# Side-chain substitutions in a minibinder against a HigA family antidote protein

The target is a HigA family addiction module antidote protein from Undibacterium.

Target sequence: MKNKPIERDPNRKPTHPGEILKENVLPELRISQAALAKKLNVSRYTISKILQAKASLNAEISVALEAHVGSTAEQWMRMQIAHDLWVARRSAKLY

Starting binder sequence: MAARRSSSRRDVPRVIGYLTPSGWEVVIIRARPGEPAKVVIRDPSGKVYGEMRLPLEEAEELVRELLR

The predicted pose of the binder on its target:
């Protein structure tokens, strides 16, 4: 950990938090998307869209993640914001 | 312990996800109490920097170092 030479790559899209849930969290916890939807009190369709990175977390879902999955709502939102800002900057043709 | 409030339950899985200001992405998943947590770290360039299992306390300390 004493070497931190890696700089942000502006061409690398920050990982959408839904992808982290789908690829790392659900498999390790061995729970289904349907079970996650029940835990979060959202429709299975909504959770499926989030896990495919086709919908964003909002504050309410982020609080539910904190309560039922872990981490903090702030960290979930920070990941989502980083992803969304990157996308928005690309739409503005930033190089 | 499951019958009350939505309290912190030491016997349930713990999932901790972090995005640092520098762009590191870390997830820590402890599926069962008493077992090492799985830690997946992606560096700011998007590559998997490391995947390891650590006691939860060590994994949390690693994240604190990255968050600084």
């Amino acid at each position: 950990m004493k070497n931190k030479p890696i700089e942000r790559d502006p061409n690398r899209k920050p990982t959408h938090p839904g992808e982290i849930l789908k690829e790392n969290v659900l498999p390790e916890l061995r729970i289904s998307q349907a079970a996650l939807a029940k835990k979060l009190n959202v429709s299975r369709y909504t959770i499926s869209k989030i896990l495919q990175a086709k919908a964003s977390l909002n504050a309410e879902i982020s609080v539910a993640l904190e309560a039922h999955v872990g981490s903090t709502a702030e960290q979930w939102m920070r990941m989502q914001i980083a992803h969304d800002l990157w996308v928005a900057r690309r739409s503005a043709k930033l190089y | 312990m499951a019958a009350r409030r939505s309290s912190s339950r030491r016997d349930v899985p713990r999932v901790i996800g972090y995005l640092t200001p520098s762009g590191w992405e870390v997830v820590i998943i402890r599926a069962r109490p008493g077992e090492p947590a799985k830690v997946v770290i992606r560096d700011p360039s998007g590559k998997v920097y490391g995947e390891m299992r650590l006691p939860l306390e060590e994994a949390e300390e690693l994240v604190r170092e990255l968050l600084r």

All structures described here, and all gains, losses and neutral effects, are computed estimates rather than measurements.

## 1. Positions 16, 19, 43 and 68

With leucine in place of Ile16, lysine in place of Leu19, glycine in place of Asp43 and glutamine in place of Arg68, the binder looks weaker in silico than the starting design, which remains the baseline. The variant cannot be placed reliably on the target. Binder Leu19 normally rests against target Arg78 and Met79, where lysine could bring an unwelcome positive charge, although its effect is not isolated.

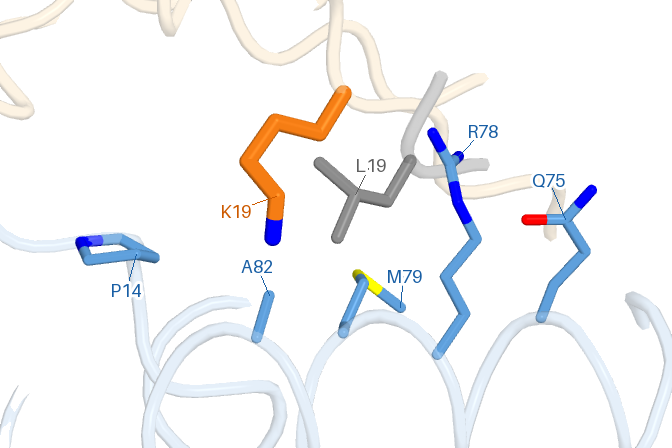
Lysine in place of binder Leu19 near target Gln75, Arg78 and Met79, with the old side chain gray, the new one orange and target residues blue. These views use one predicted model apiece and draw its polar contacts as dashes; the text goes by what most predictions agree on, which may be fewer bonds.

## 2. Positions 16, 25, 27 and 44

The prediction for histidine in place of Ile16, glutamine in place of Glu25, arginine in place of Val27 and valine in place of Pro44 is a loss of binding. No dependable binding mode emerges. Glutamine cannot reproduce the salt bridge from binder Glu25 to target Arg12, and arginine puts a charge where binder Val27 meets target Ile20 and Asn24. Either could contribute.

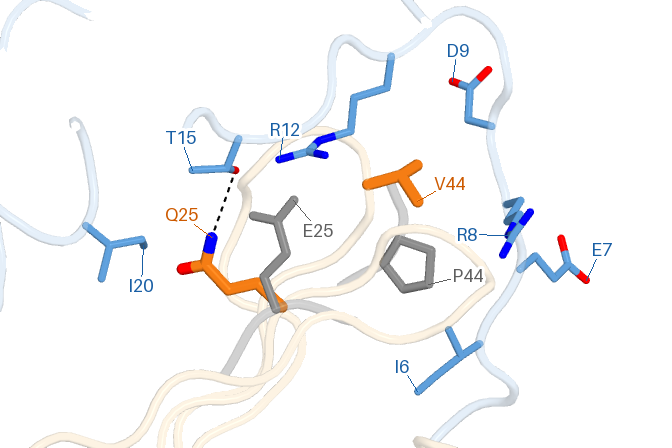
Valine in place of binder Pro44 and glutamine in place of Glu25, with target Ile6, Arg12 and Thr15.

## 3. Position 13

The complex with phenylalanine in place of Pro13 is predicted to be less tight than the baseline. Binder Pro13 lies in a loop against target Leu29, and this substitution alone leaves the arrangement of the complex uncertain. The aromatic ring may be too bulky for the site, despite its hydrophobic neighbor.

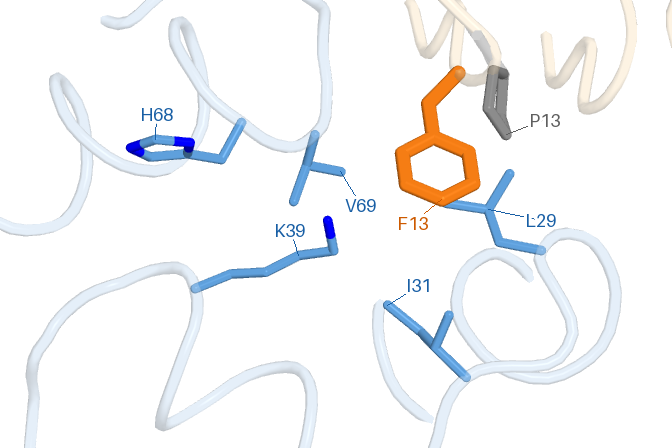
Phenylalanine in place of binder Pro13, with target Leu29, His68 and Val69.

## 4. Positions 18, 27, 43 and 68

Carrying leucine in place of Tyr18, asparagine in place of Val27 and tryptophan in place of both Asp43 and Arg68, the binder is expected to bind worse than the baseline. Its position on the target is unresolved. In the baseline, binder Tyr18 contacts target Gln75 and binder Asp43 contacts target Ile6. Polar asparagine may suit target Ile20 less well than valine does, but the effects cannot be separated.

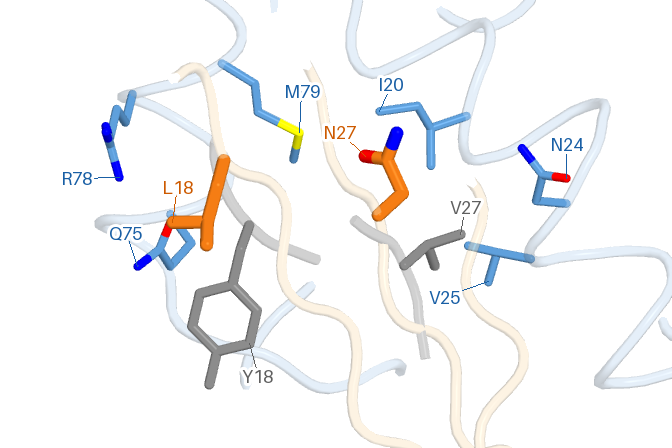
Asparagine in place of binder Val27 and leucine in place of Tyr18, with target Ile20, Asn24 and Gln75.

## 5. Positions 15, 45 and 65

Proline in place of Val15, with lysine in place of both Ser45 and Glu65, looks like a downgrade in silico. No reliable complex is obtained. Binder Val15, in the first strand, nestles against target Val25, Leu29 and Val69 and forms backbone hydrogen bonds with target Val69 and Ser71. Proline lacks an amide hydrogen and fits strands poorly, making it the likeliest cause.

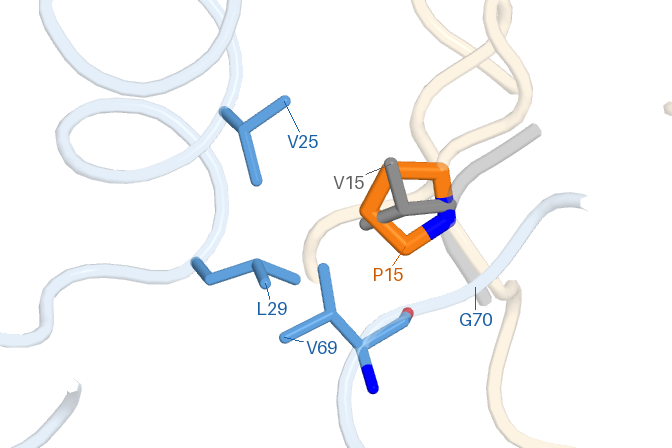
Proline in place of binder Val15, with target Val25, Leu29 and Val69.

## 6. Positions 14, 21, 44 and 65

For glutamine in place of Arg14, glycine in place of Pro21, leucine in place of Pro44 and lysine in place of Glu65, the computed result is weaker binding. The binding mode is again uncertain. Binder Pro21 makes a backbone hydrogen bond to target Arg8, and binder Pro44 leans on target Ile6. Removing both prolines may loosen the loops facing the target's N-terminal segment.

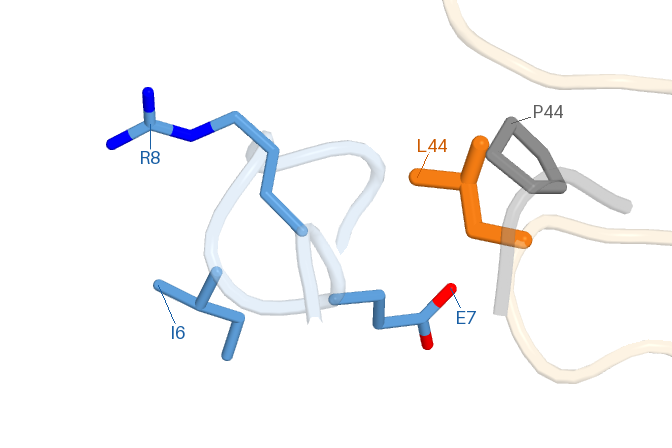
Leucine in place of binder Pro44, with target Ile6, Glu7 and Arg8.

## 7. Positions 13, 17 and 31

With glutamine in place of Pro13, leucine in place of Gly17 and arginine in place of Ala31, the complex is predicted to be tighter, and this variant becomes the baseline.

Binder Leu17 keeps the backbone hydrogen bond to target Ser71 and adds packing against target Trp76, plausibly filling space that glycine leaves empty. Binder Gln13 exchanges proline's contact with target Leu29 for a hydrogen bond to the target Ser71 backbone. Binder Arg31 reaches target Leu29, although its charge lies near target Arg30, and the bond from binder Pro21 to target Arg8 disappears. The gain belongs to the substitutions jointly.

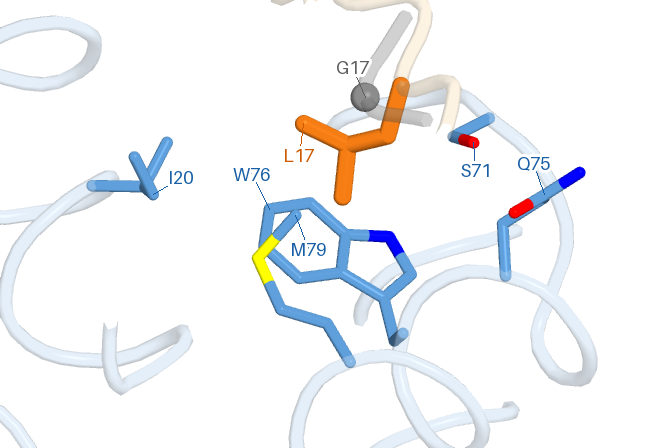
Leucine in place of binder Gly17, with target Ser71, Gln75, Trp76 and Met79.

## 8. Position 29

Carrying valine in place of Ile29, the binder is predicted to bind better, and the substitution is kept. This second-strand residue retains target Val25, Glu28 and Leu29 as neighbors but releases Asn24. Meanwhile, binder Gln13 gains a hydrogen bond to the target Val69 backbone, binder Leu17 reaches target Gln75, and binder Val15 trades target Trp76 for Gly70. The smaller side chain may let the adjacent strand settle more favorably.

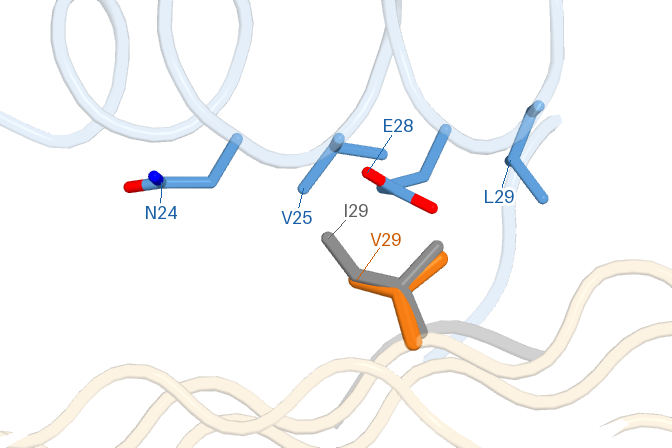
Valine in place of binder Ile29, with target Asn24, Val25, Glu28 and Leu29.

## 9. Position 17

Glutamine in place of Leu17 looks detrimental in silico. Leucine lies against target Gln75, Trp76 and Met79, whereas glutamine keeps only Met79 and hydrogen-bonds to the target Thr15 backbone. The binder shifts, with its Val12 and Gln13 forming new backbone bonds while Gln13 loses its contacts with target Leu29 and Val69. The new bonds apparently do not compensate for the lost hydrophobic packing, and leucine stays.

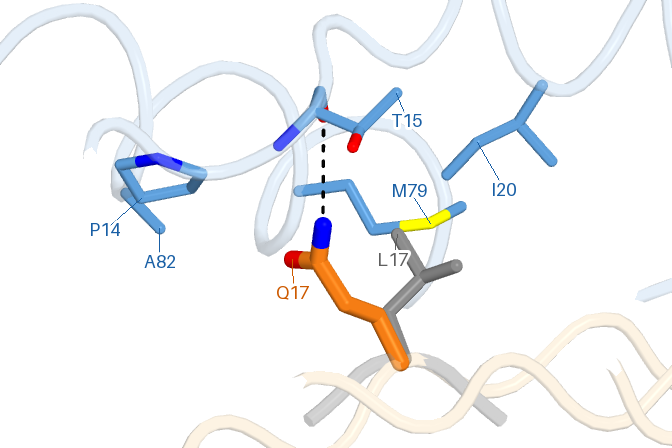
Glutamine in place of binder Leu17, with the old binder laid onto the new pose near target Thr15, Ile20 and Met79.

## 10. Positions 29, 38, 40 and 45

The prediction for tyrosine in place of Val29, glycine in place of Lys38, leucine in place of Val40 and tyrosine in place of Ser45 is a large loss. The binder no longer has a well-defined placement. Tyrosine at position 29 may crowd a site where valine already does better than isoleucine, while glycine removes the binder's Lys38 side chain from beside target Glu28. Neither explanation is tested separately.

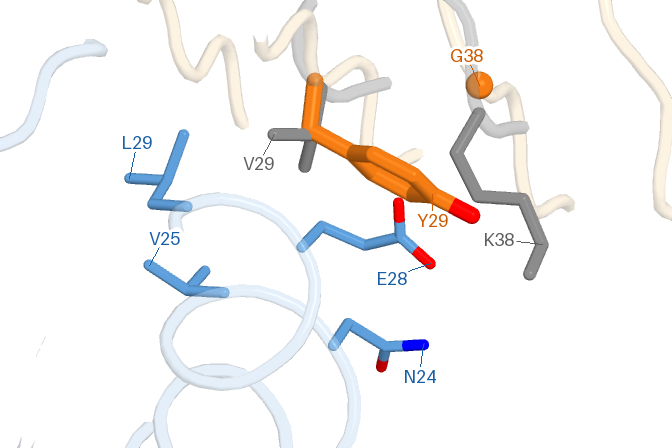
Tyrosine in place of binder Val29 and glycine in place of Lys38, with target Val25, Glu28 and Leu29.

## 11. Positions 7, 22, 50 and 64

The complex with arginine in place of Ser7, glutamate in place of Ser22, valine in place of Gly50 and glutamate in place of Arg64 is predicted to be tighter, and all four substitutions enter the baseline. The contacts do not explain the gain. Only binder position 22 approaches the target consistently, grazing Glu7 and Arg8 before and Ile6 and Arg8 afterwards. Attraction between the glutamate and target Arg8 is conceivable, but no salt bridge appears.

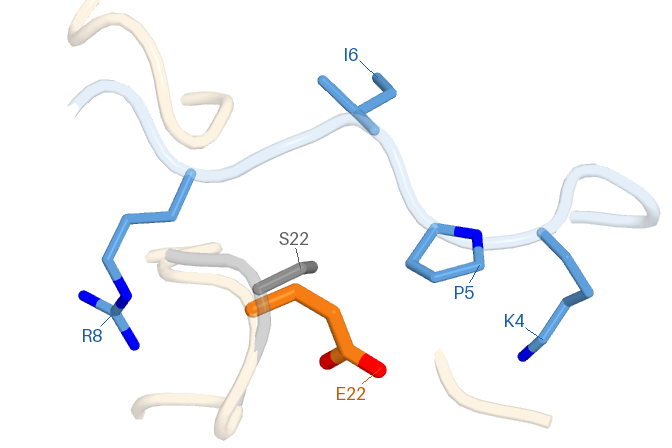
Glutamate in place of binder Ser22, with target Lys4, Ile6 and Arg8.

## 12. Position 5

Carrying glutamate in place of Arg5, the binder is expected to bind about as well as the baseline, which is retained. Neither side chain makes lasting contact with the target from this loop, consistent with the tolerance of a charge reversal.

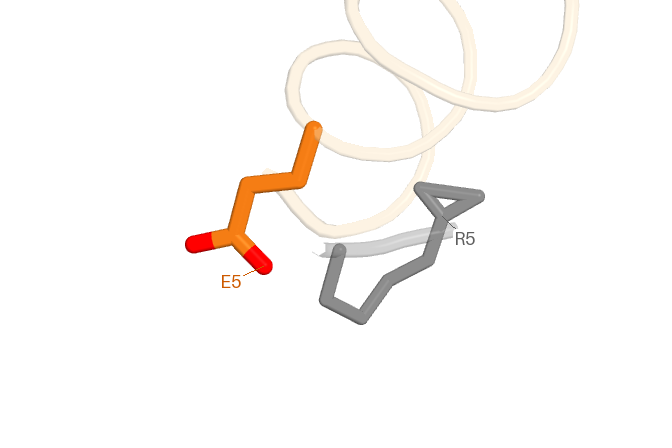
Glutamate in place of binder Arg5, with the old binder laid onto the new pose and no target residue close enough to draw.

## 13. Positions 13, 22 and 31

Proline in place of Gln13, serine in place of Glu22 and alanine in place of Arg31 together look like a major downgrade in silico. Proline still touches target Leu29 but cannot supply glutamine's hydrogen bonds to the backbone of target His68 and Val69. Alanine only brushes target Leu29 and Arg30, against which arginine packs. Contacts at binder position 22 remain marginal, so the other two reversions offer the more visible explanation.

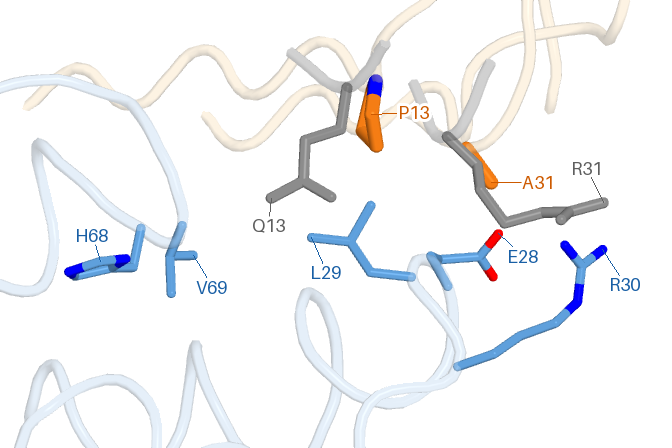
Alanine in place of binder Arg31 and proline in place of Gln13, with target Leu29, Arg30, His68 and Val69.

## 14. Position 10

For glutamate in place of Arg10, the computed result is essentially no change, and the substitution is not adopted. Arginine in the binder's first helix only skims target Ser71, and glutamate makes no persistent contact. That glancing interaction appears dispensable.

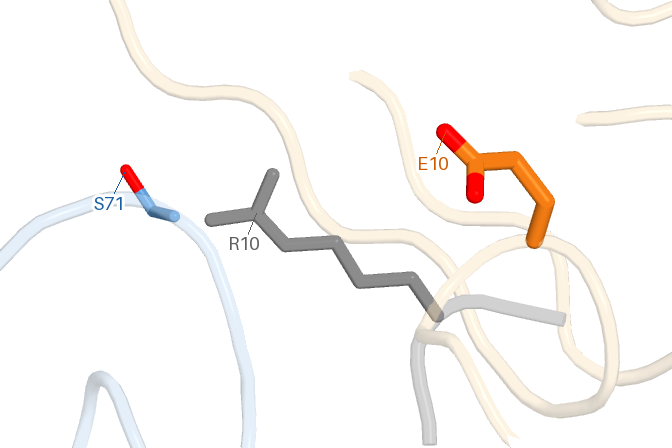
Glutamate in place of binder Arg10, with target Ser71.

## 15. Positions 22, 66 and 67

With arginine in place of Glu22, valine in place of Leu66 and alanine in place of Leu67, the complex is predicted to be far less tight. Binder residue 22 gains a backbone hydrogen bond to target Arg8, but the shortened side chains in the binder's second helix lose target Met1. Binder Gln13 also loses its bonds to target His68 and Val69, suggesting that the disturbance spreads beyond the substituted sites.

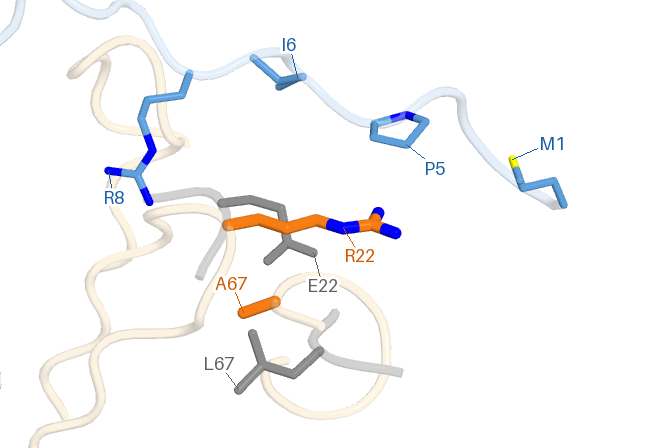
Arginine in place of binder Glu22 and alanine in place of Leu67, with target Met1, Ile6 and Arg8.

## 16. Positions 6, 9 and 66

Carrying valine in place of Ser6, leucine in place of Arg9 and tyrosine in place of Leu66, the binder is expected to bind much worse. Binder position 6 remains out of contact, position 9 loses its light touch on target Ala67 and His68, and position 66 leaves target Met1. The hydrogen bonds from binder Gln13 vanish too, as does the packing of binder Arg31 against target Leu29. Which substitution causes these indirect losses is unclear.

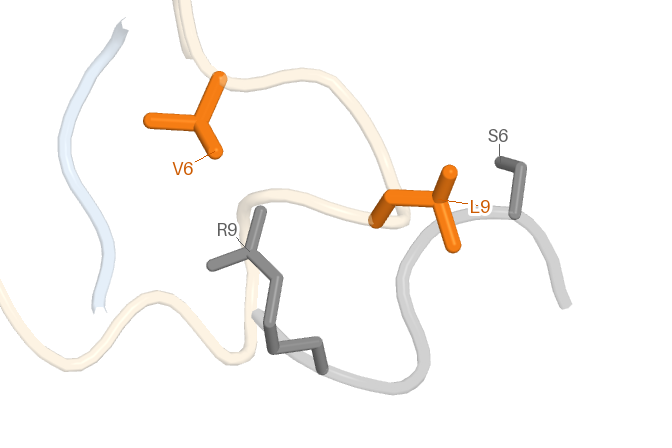
Leucine in place of binder Arg9 and valine in place of Ser6, with the old binder laid onto the new pose and no target residue close enough to draw.

## 17. Positions 22, 53, 66 and 67

Aspartate in place of Glu22, glutamate in place of Arg53, isoleucine in place of Leu66 and phenylalanine in place of Leu67 look strongly unfavorable in silico. At binder position 53, a salt bridge with target Glu28 becomes a probably repulsive pairing of negative charges. The second helix loses target Met1, and binder Gln13 loses target Leu29, His68 and Val69. A backbone bond from binder Asp22 to target Arg8 and new contact between binder Arg14 and target Leu29 apparently cannot compensate.

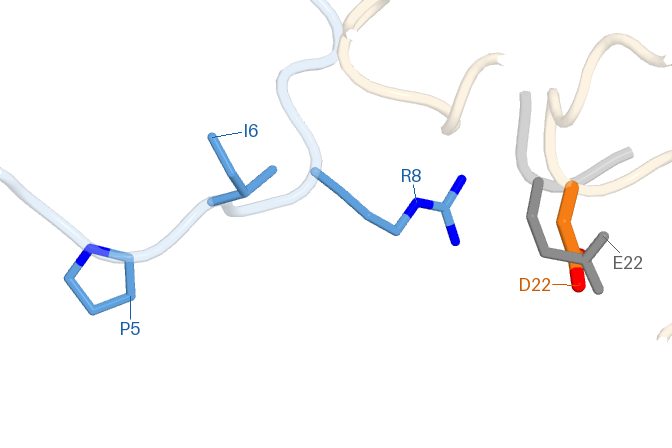
Aspartate in place of binder Glu22, with target Pro5, Ile6 and Arg8.

## 18. Positions 5, 7, 13 and 31

The prediction for serine in place of both Arg5 and Arg7, proline in place of Gln13 and alanine in place of Arg31 is a loss. Binder positions 5 and 7 have no stable target contact either way. As in variant 13, the hydrogen bonds to target His68 and Val69 disappear and packing at position 31 fades, while binder Arg32 now approaches the like-charged target Arg30. The repeated decline supports keeping Gln13 and Arg31 together, without separating their contributions.

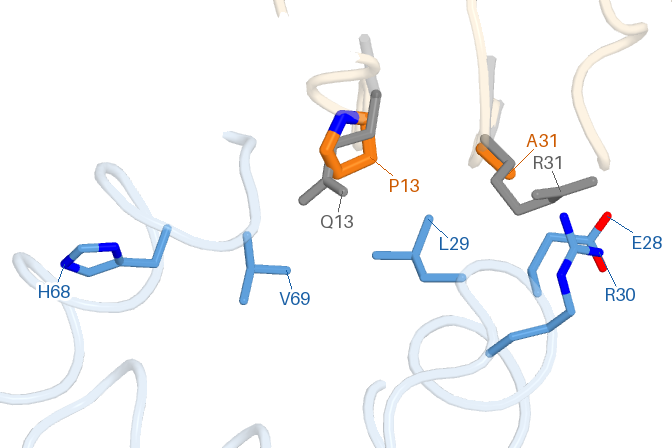
Alanine in place of binder Arg31 and proline in place of Gln13, beside target Leu29, Arg30, His68 and Val69.

## What the predictions favor

The best design overall is variant 11, which also carries the substitutions of variants 7 and 8. It has a confidently modelled interface and is predicted to bind far better than the starting design.

Final binder sequence: MAARRSRSRRDVQRVILYLTPEGWEVVIVRRRPGEPAKVVIRDPSGKVYVEMRLPLEEAEELVEELLR

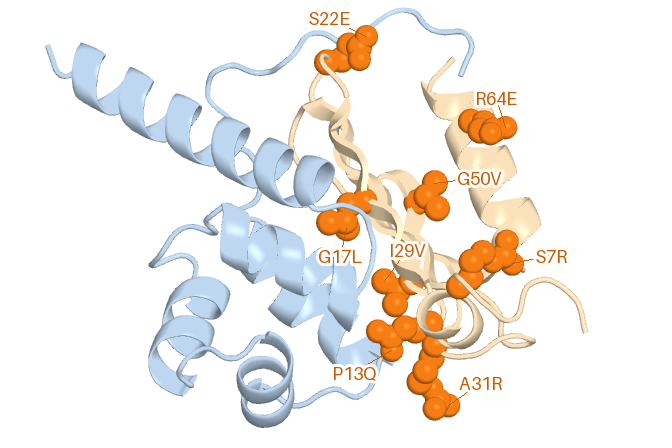
The final complex, with the target pale blue, the binder pale orange and the side chains that differ from the start as orange spheres.

The predictions favor a hydrophobic strand surface anchored by backbone hydrogen bonds to target Ser71. Binder Val15 covers target Val25 and Val69, Leu17 meets target Ile20, Trp76 and Met79, and Leu19 lies against target Arg78 and Met79. In the next strand, binder Val27 covers target Ile20, and Val29 meets target Val25 and Leu29. Single substitutions give the firmest guidance, favoring leucine over glutamine at position 17 and valine over isoleucine at position 29.

Around this core, the models favor glutamine at binder position 13 to bond with the backbone of target His68 and Val69, accompanied by Arg31 against target Leu29. They retain complementary charges, with binder Glu25 facing target Arg12 and binder Arg53 facing target Glu28. Binder positions 5 and 10 each tolerate charge reversal.

Phenylalanine at binder position 13 is disfavored in the starting design. Less certainly, because they occur only in combinations, the features to avoid include proline at position 15, polar residues at 27, a bulky ring at 29, negative charge at 53, and replacement of the Leu66 that contacts target Met1.